User: Here is the target, the hydrogenase maturation factor HypA from Pseudomonadota: MHELSVARALLRQVERVARTHGVDAASGVVRRVNLRIGALSGIEPDLLARAFPEVARGSLAQGAVLSIEVVPVRVRCDDCGAESAVAANHLVCPVCASAHTHLVAGDELLLVSLDLEKANDV

And here is the starting minibinder: MKRIESPNPFFIYIDDDGNRYRFTPISAERIAPGIDYELALEIGFEIEDRLEAEGRREIKSSEFNEMFEEILEELQ

Structure prediction before any mutation:
Amino acid sequence: MHELSVARALLRQVERVARTHGVDAASGVVRRVNLRIGALSGIEPDLLARAFPEVARGSLAQGAVLSIEVVPVRVRCDDCGAESAVAANHLVCPVCASAHTHLVAGDELLLVSLDLEKANDV
Amino acid sequence: MKRIESPNPFFIYIDDDGNRYRFTPISAERIAPGIDYELALEIGFEIEDRLEAEGRREIKSSEFNEMFEEILEELQ
Repeated sequence: MHELSVARALLRQVERVARTHGVDAASGVVRRVNLRIGALSGIEPDLLARAFPEVARGSLAQGAVLSIEVVPVRVRCDDCGAESAVAANHLVCPVCASAHTHLVAGDELLLVSLDLEKANDV
Repeated sequence: MKRIESPNPFFIYIDDDGNRYRFTPISAERIAPGIDYELALEIGFEIEDRLEAEGRREIKSSEFNEMFEEILEELQ
């Protein structure tokens, strides 16, 4: 588990997204980072939320709140074509009981959006 | 307060057999498990940035591996 490593990589992505909208530490501050984290990502949301403040110290994201949506595991069945939500430890199609399934969601780490305040906002 | 949307990178990884999977930065760690996790994740994000800049939404495994090795050399 490398929550500090994930937090550092996340901060870089936050900075990239802010920069593409004309915001850096001199021109604004990030107040909320909205994430989607898959149940099979290997990332623990609580541990990431504890690590991120340390990594973000002194950056435009200092003091930002992480808002994390845990994404359930979804699979597509190769035998019947159904797309279903399944348990992370039981990747079996609930429609036809086939174990021939592929992940379509549940392994992601996505930066969805940022809530920010520009320096000129009151 | 203003909410800005991340350009949500919805990229498709196409393996050697032609199977299509959603690409995420964690996919980079799966491809190169012997590399430092933070470094692999950084490379994964960089690949997303390059694909987005090129207007691409898909990458084949062979090109992913080439891009990964290229970025890895640049960071070392």

Where does it sit?

Reply: Its first strand pairs with the target strand running from L111 to L116. Its second helix lies along the target helix bearing A9, R12 and R16, while its first helix and nearby residues meet the target's S41, D107 and E108. All structures and binding effects here are computed, not measured. Mutations are in the binder, and each variant is compared with the reference, the best design so far.

User: What do S6→V and L41→F do?

Reply: S6, on the first strand, hydrogen-bonds to the backbone of target L111 and V112; L41, on the second helix, touches target A9. Predicted affinity stays about level. Valine trades the L111 bond for packing on target V17, L111 and V112, and phenylalanine adds target V6 and L109. Binder I4 loses some packing, perhaps offsetting this.

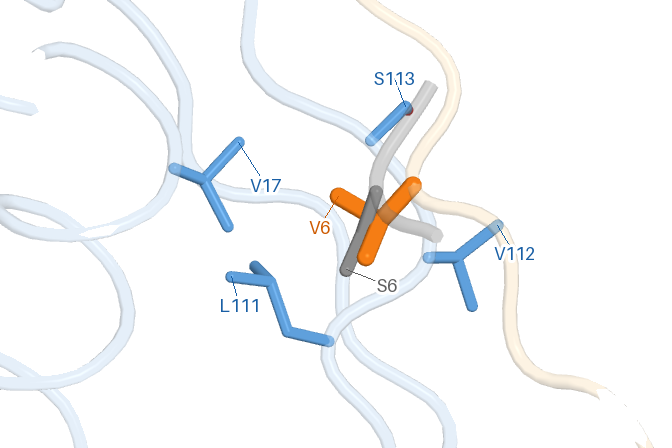
S6→V near target V17, L111 and V112, with the old side chain gray, the new one orange and target residues blue. Dashes in these pictures mark polar contacts in a single prediction; only those that persist from model to model count as bonds in the text.

User: And E38→M with F45→M?

Reply: On the second helix, E38 forms a salt bridge with target R8, and F45 rests on target A9 and Q13. This variant is predicted to bind worse, with no reliable placement. Losing a charge pair, an aromatic ring or both may be responsible.

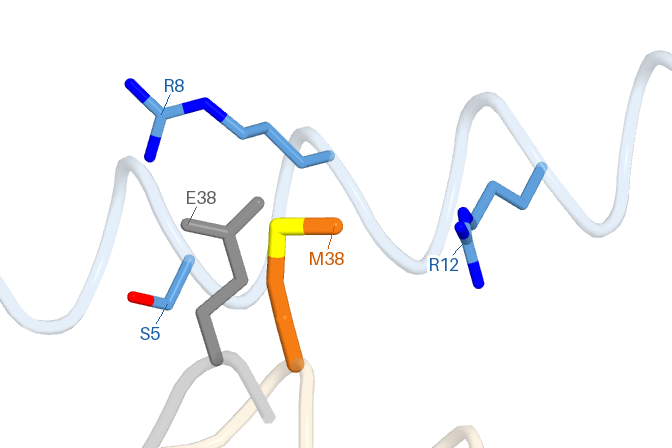
E38→M beside target S5, R8 and R12.

User: How about I4→P, I26→H and F45→M?

Reply: I4 packs against target V17, H21, L114 and L116 and bonds to L114's backbone. I26 touches target S41, and F45 target A9 and Q13. The combination is computed to be unfavorable, and its pose is uncertain. Proline lacks the backbone NH used in strand pairing, which is one plausible cause.

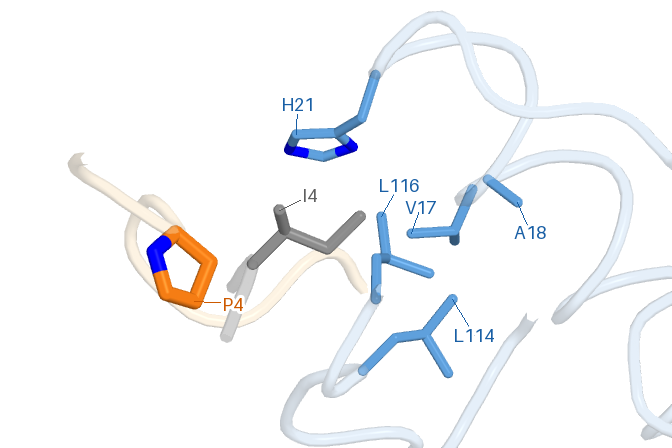
I4→P among target V17, H21, L114 and L116.

User: What about S6→L, T24→N and E42→L?

Reply: S6 bonds to the target strand, loop residue T24 touches target E108, and E42 pairs with target R12. Predicted affinity rises sharply, making this the reference. L6 packs on target V17, L111 and V112, N24 hydrogen-bonds to target D107, and L42 lies against target A9 and R12. Binder E46 also gains a salt bridge to target R16. Extra nonpolar burial probably helps, though valine at 6 reached the same residues without a net gain, and no mutation is isolated.

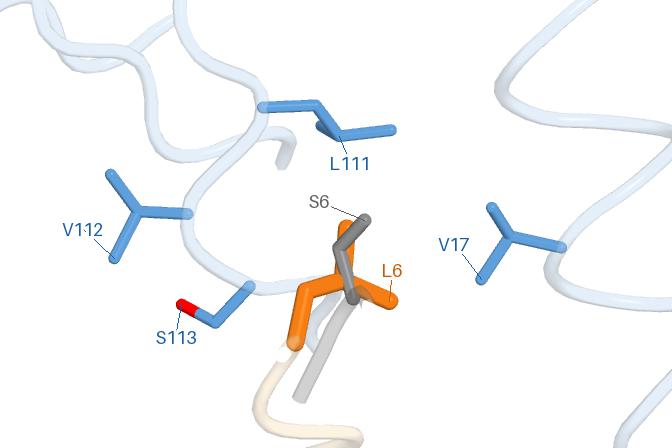
S6→L near target V17, L111 and V112.

User: From there, K2→P, E38→S and L41→V?

Reply: K2 bonds to the backbone of target L116 and sits near the like-charged K118. E38 pairs with target R8, and L41 touches target V6 and A9. These are predicted to impair binding severely. Proline keeps the backbone bond, but S38 loses R8 and V41 loses V6, so the shorter helix side chains are the likelier cause.

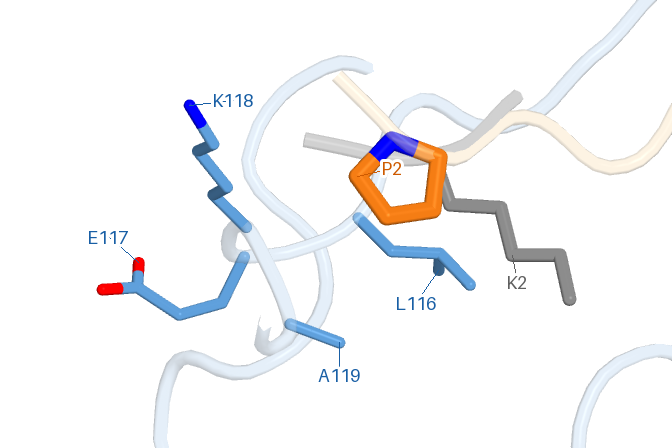
K2→P beside target L116, E117 and K118.

User: What happens with I26→L and Y37→M?

Reply: I26, on the first helix, contacts target S41, I43 and L109; Y37, on the second, contacts target H2 and V6. The pair is predicted to bind better and becomes the reference. L26 adds target E108, M37 lies on target H2 and S5, and binder N24 and R30 gain bonds to the target backbone at L109 and D107. The new shapes may let this region settle closer.

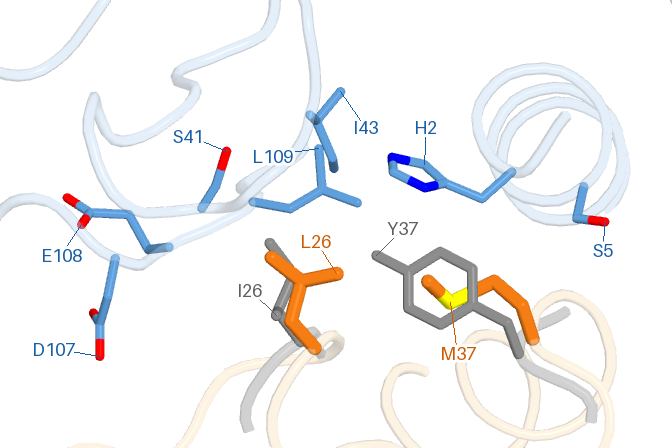
I26→L and Y37→M with target H2, S5, S41, I43 and L109.

User: And K2→N with F45→W?

Reply: K2 has its backbone bond to target L116, and F45 touches target Q13. Both together are predicted to be tolerated, and the reference stands. Asparagine keeps the bond, while tryptophan spreads over target A9, L10, Q13 and L109. There seems to be room for a larger ring, but little reward.

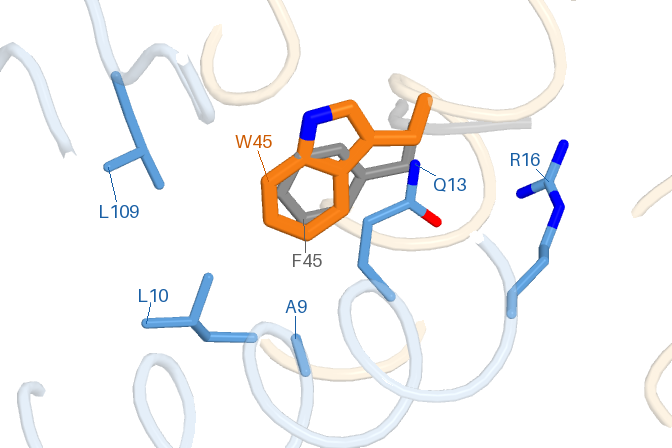
F45→W near target A9, L10, Q13 and L109.

User: What of L6→W, N24→T and E38→D?

Reply: L6 sits among target V17, L111 and V112, N24 bonds to target L109's backbone, and E38 pairs with target R8 and R12. Predicted affinity falls steeply, and no dependable pose emerges. Tryptophan could crowd its site, threonine could lose the bond, and aspartate has less reach.

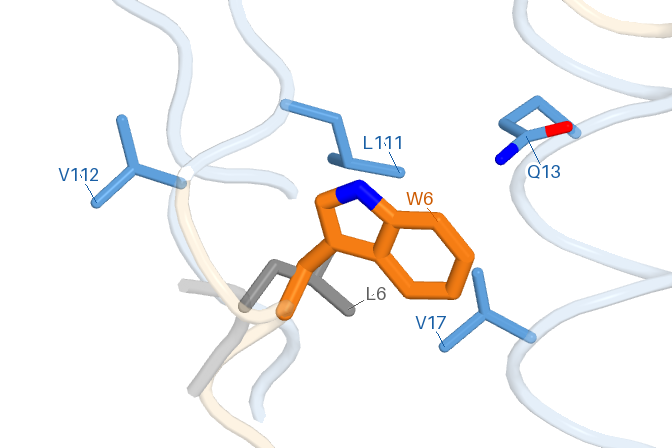
L6→W near target Q13, V17, L111 and V112.

User: How do F10→Y, L42→F and F45→M fare?

Reply: Loop residue F10 grazes target V104, L42 lies on target A9 and R12, and F45 meets target Q13. The set is predicted to be very damaging, leaving the complex ill-defined. Moving aromatic bulk from 45 to 42 may spoil the fit between the helices.

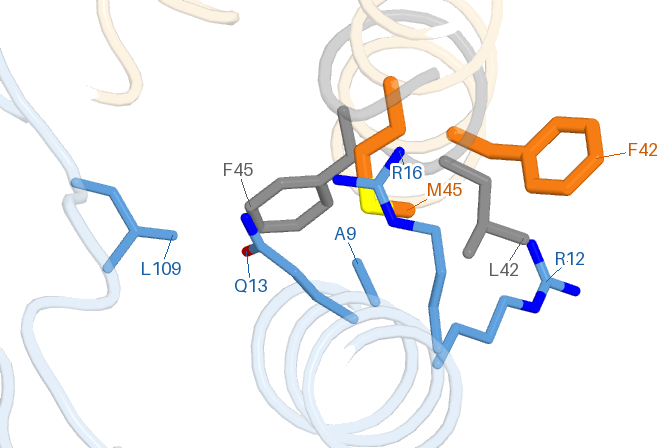
F45→M and L42→F facing target A9, R12 and Q13.

User: And I4→E, R22→I and L26→D?

Reply: I4 packs on target H21 and L116, R22 on the third strand pairs with target E108, and L26 covers target I43 and L109. This variant is predicted to bind far worse and cannot be placed with confidence. Two acids replace nonpolar contacts and a salt bridge partner disappears, all plausibly costly.

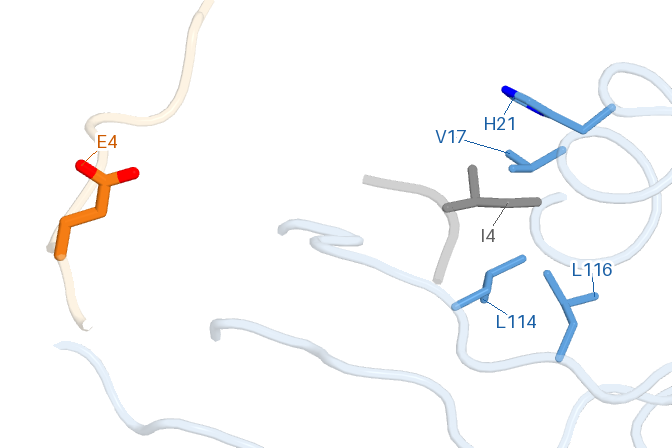
I4→E, laid onto the earlier design's pose, near target V17, H21, L114 and L116.

User: What about E5→M and P25→F?

Reply: E5 only brushes target V112 and S113, and P25, on the first helix, target L109. The pair is computed to be strongly unfavorable, without a trustworthy pose. Such light contacts don't explain it; proline may help shape the binder's helix.

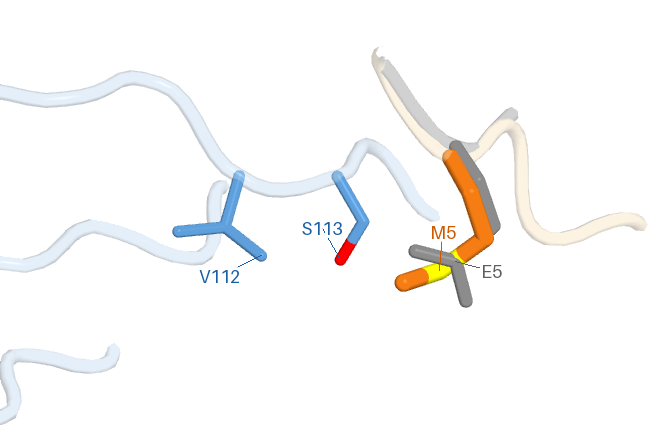
E5→M beside target V112 and S113.

User: What do K2→I, L41→I and E48→T do?

Reply: K2 bonds to target L116's backbone, L41 touches target V6 and A9, and E48 has no lasting target contact. They are predicted to improve binding, and all three enter the reference. I2 packs on target K118, I41 keeps the same partners, and T48 stays clear. Binder R22 gains a salt bridge to target D107, and I4 regains target V17. Removing lysine's charge is unlikely to be the whole story, since the asparagine variant brought no gain.

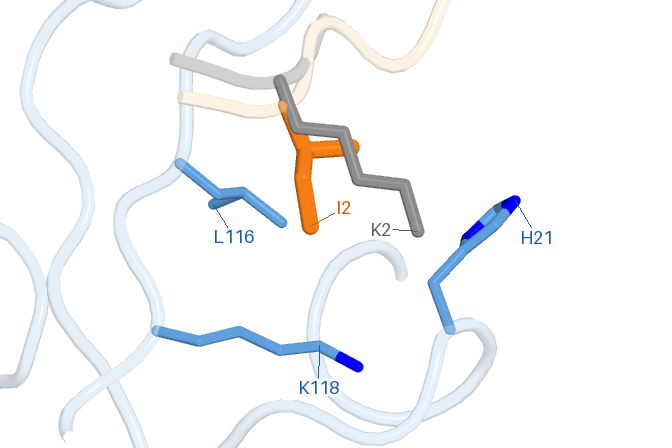
K2→I near target H21, L116 and K118.

User: And N8→Q with A32→M?

Reply: In the loops, N8 touches target L110 and bonds to L111's backbone, while A32 has no regular partner. Predicted affinity hardly moves. Q8 shifts to target V112, perhaps compensating for the lost bond, and M32 remains off the interface.

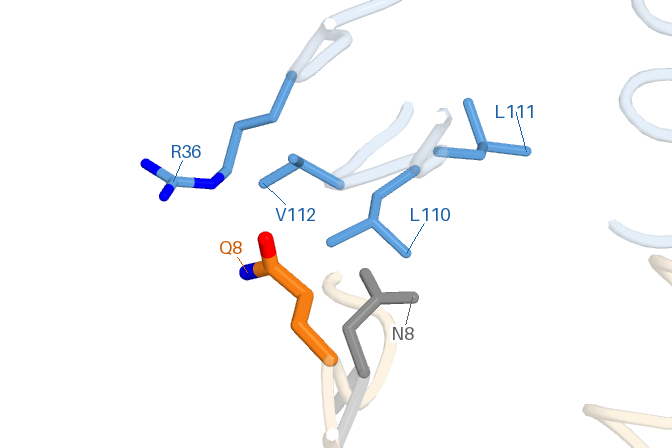
N8→Q near target L110, L111 and V112.

User: How about Y21→H, F23→L and E46→Q?

Reply: Y21 and F23 make no steady target contact; E46 pairs with target R16. These are predicted to be tolerated, with no gain. H21 and L23 of the binder stay uninvolved, and Q46 still lies against R16, suggesting that salt bridge is dispensable.

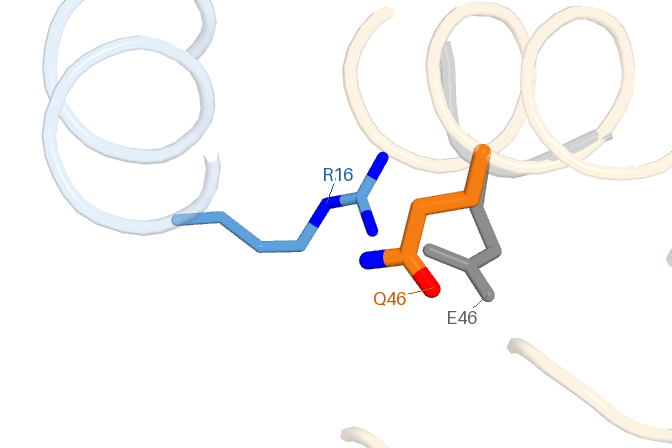
E46→Q beside target R16.

User: What happens with L26→F and E38→D?

Reply: L26 packs on target S41, I43 and L109; E38 touches target S5, R8 and A9 and pairs with R12. The variant is predicted to bind much worse. F26 leaves S41 and I43 for target A9 and L10, and D38 pairs with R8 instead. Binder N8, I41 and L42 also lose contacts, so the ring or the shorter acid may disturb the wider fit.

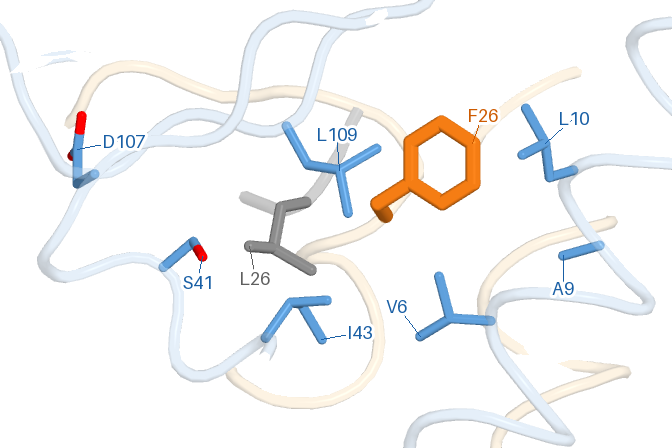
L26→F among target A9, L10, S41, I43 and L109.

User: And N8→Q, D36→S and E46→Q?

Reply: N8 bonds to target L111, D36 has no consistent partner, and E46 pairs with target R16. The computed effect is roughly neutral. Q8 again moves to target V112, S36 stays clear, and Q46 keeps touching R16, so neither polar interaction appears essential.

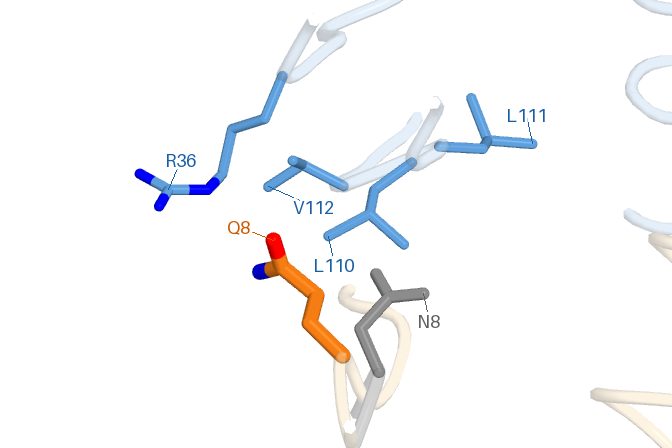
N8→Q with target L110, L111 and V112.

User: Which design comes out best, and what does this target want?

Reply: The best carries K2→I, S6→L, T24→N, I26→L, Y37→M, L41→I, E42→L and E48→T, and is predicted to bind far better than the start.

Its sequence is: MIRIELPNPFFIYIDDDGNRYRFNPLSAERIAPGIDMELAILIGFEITDRLEAEGRREIKSSEFNEMFEEILEELQ

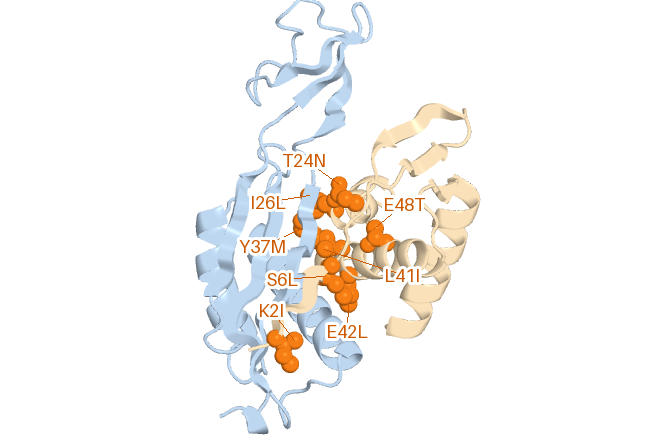
The final complex, with the target pale blue, the binder pale orange and side chains that differ from the start as orange spheres.

Because mutations came in groups, lessons about single positions are inferences. The predictions favor a binder strand paired with target V112, L114 and L116, with aliphatic side chains at 2, 4 and 6. Near target D107 to L109, they favor arginine at 22 for the acids, asparagine at 24 for a backbone bond, and leucine at 26 against target I43 and L109. Along the target helix, they favor nonpolar residues at 37, 41 and 42, an aromatic at 45, and glutamate at 38 within reach of R8 and R12. Positions 8 and 46 accept glutamine.

The changes to avoid are those seen only in variants with lower predicted affinity, chiefly proline or an acid at 4, tryptophan at 6, an acid or a ring at 26, methionine at 45, and every replacement tried for E38.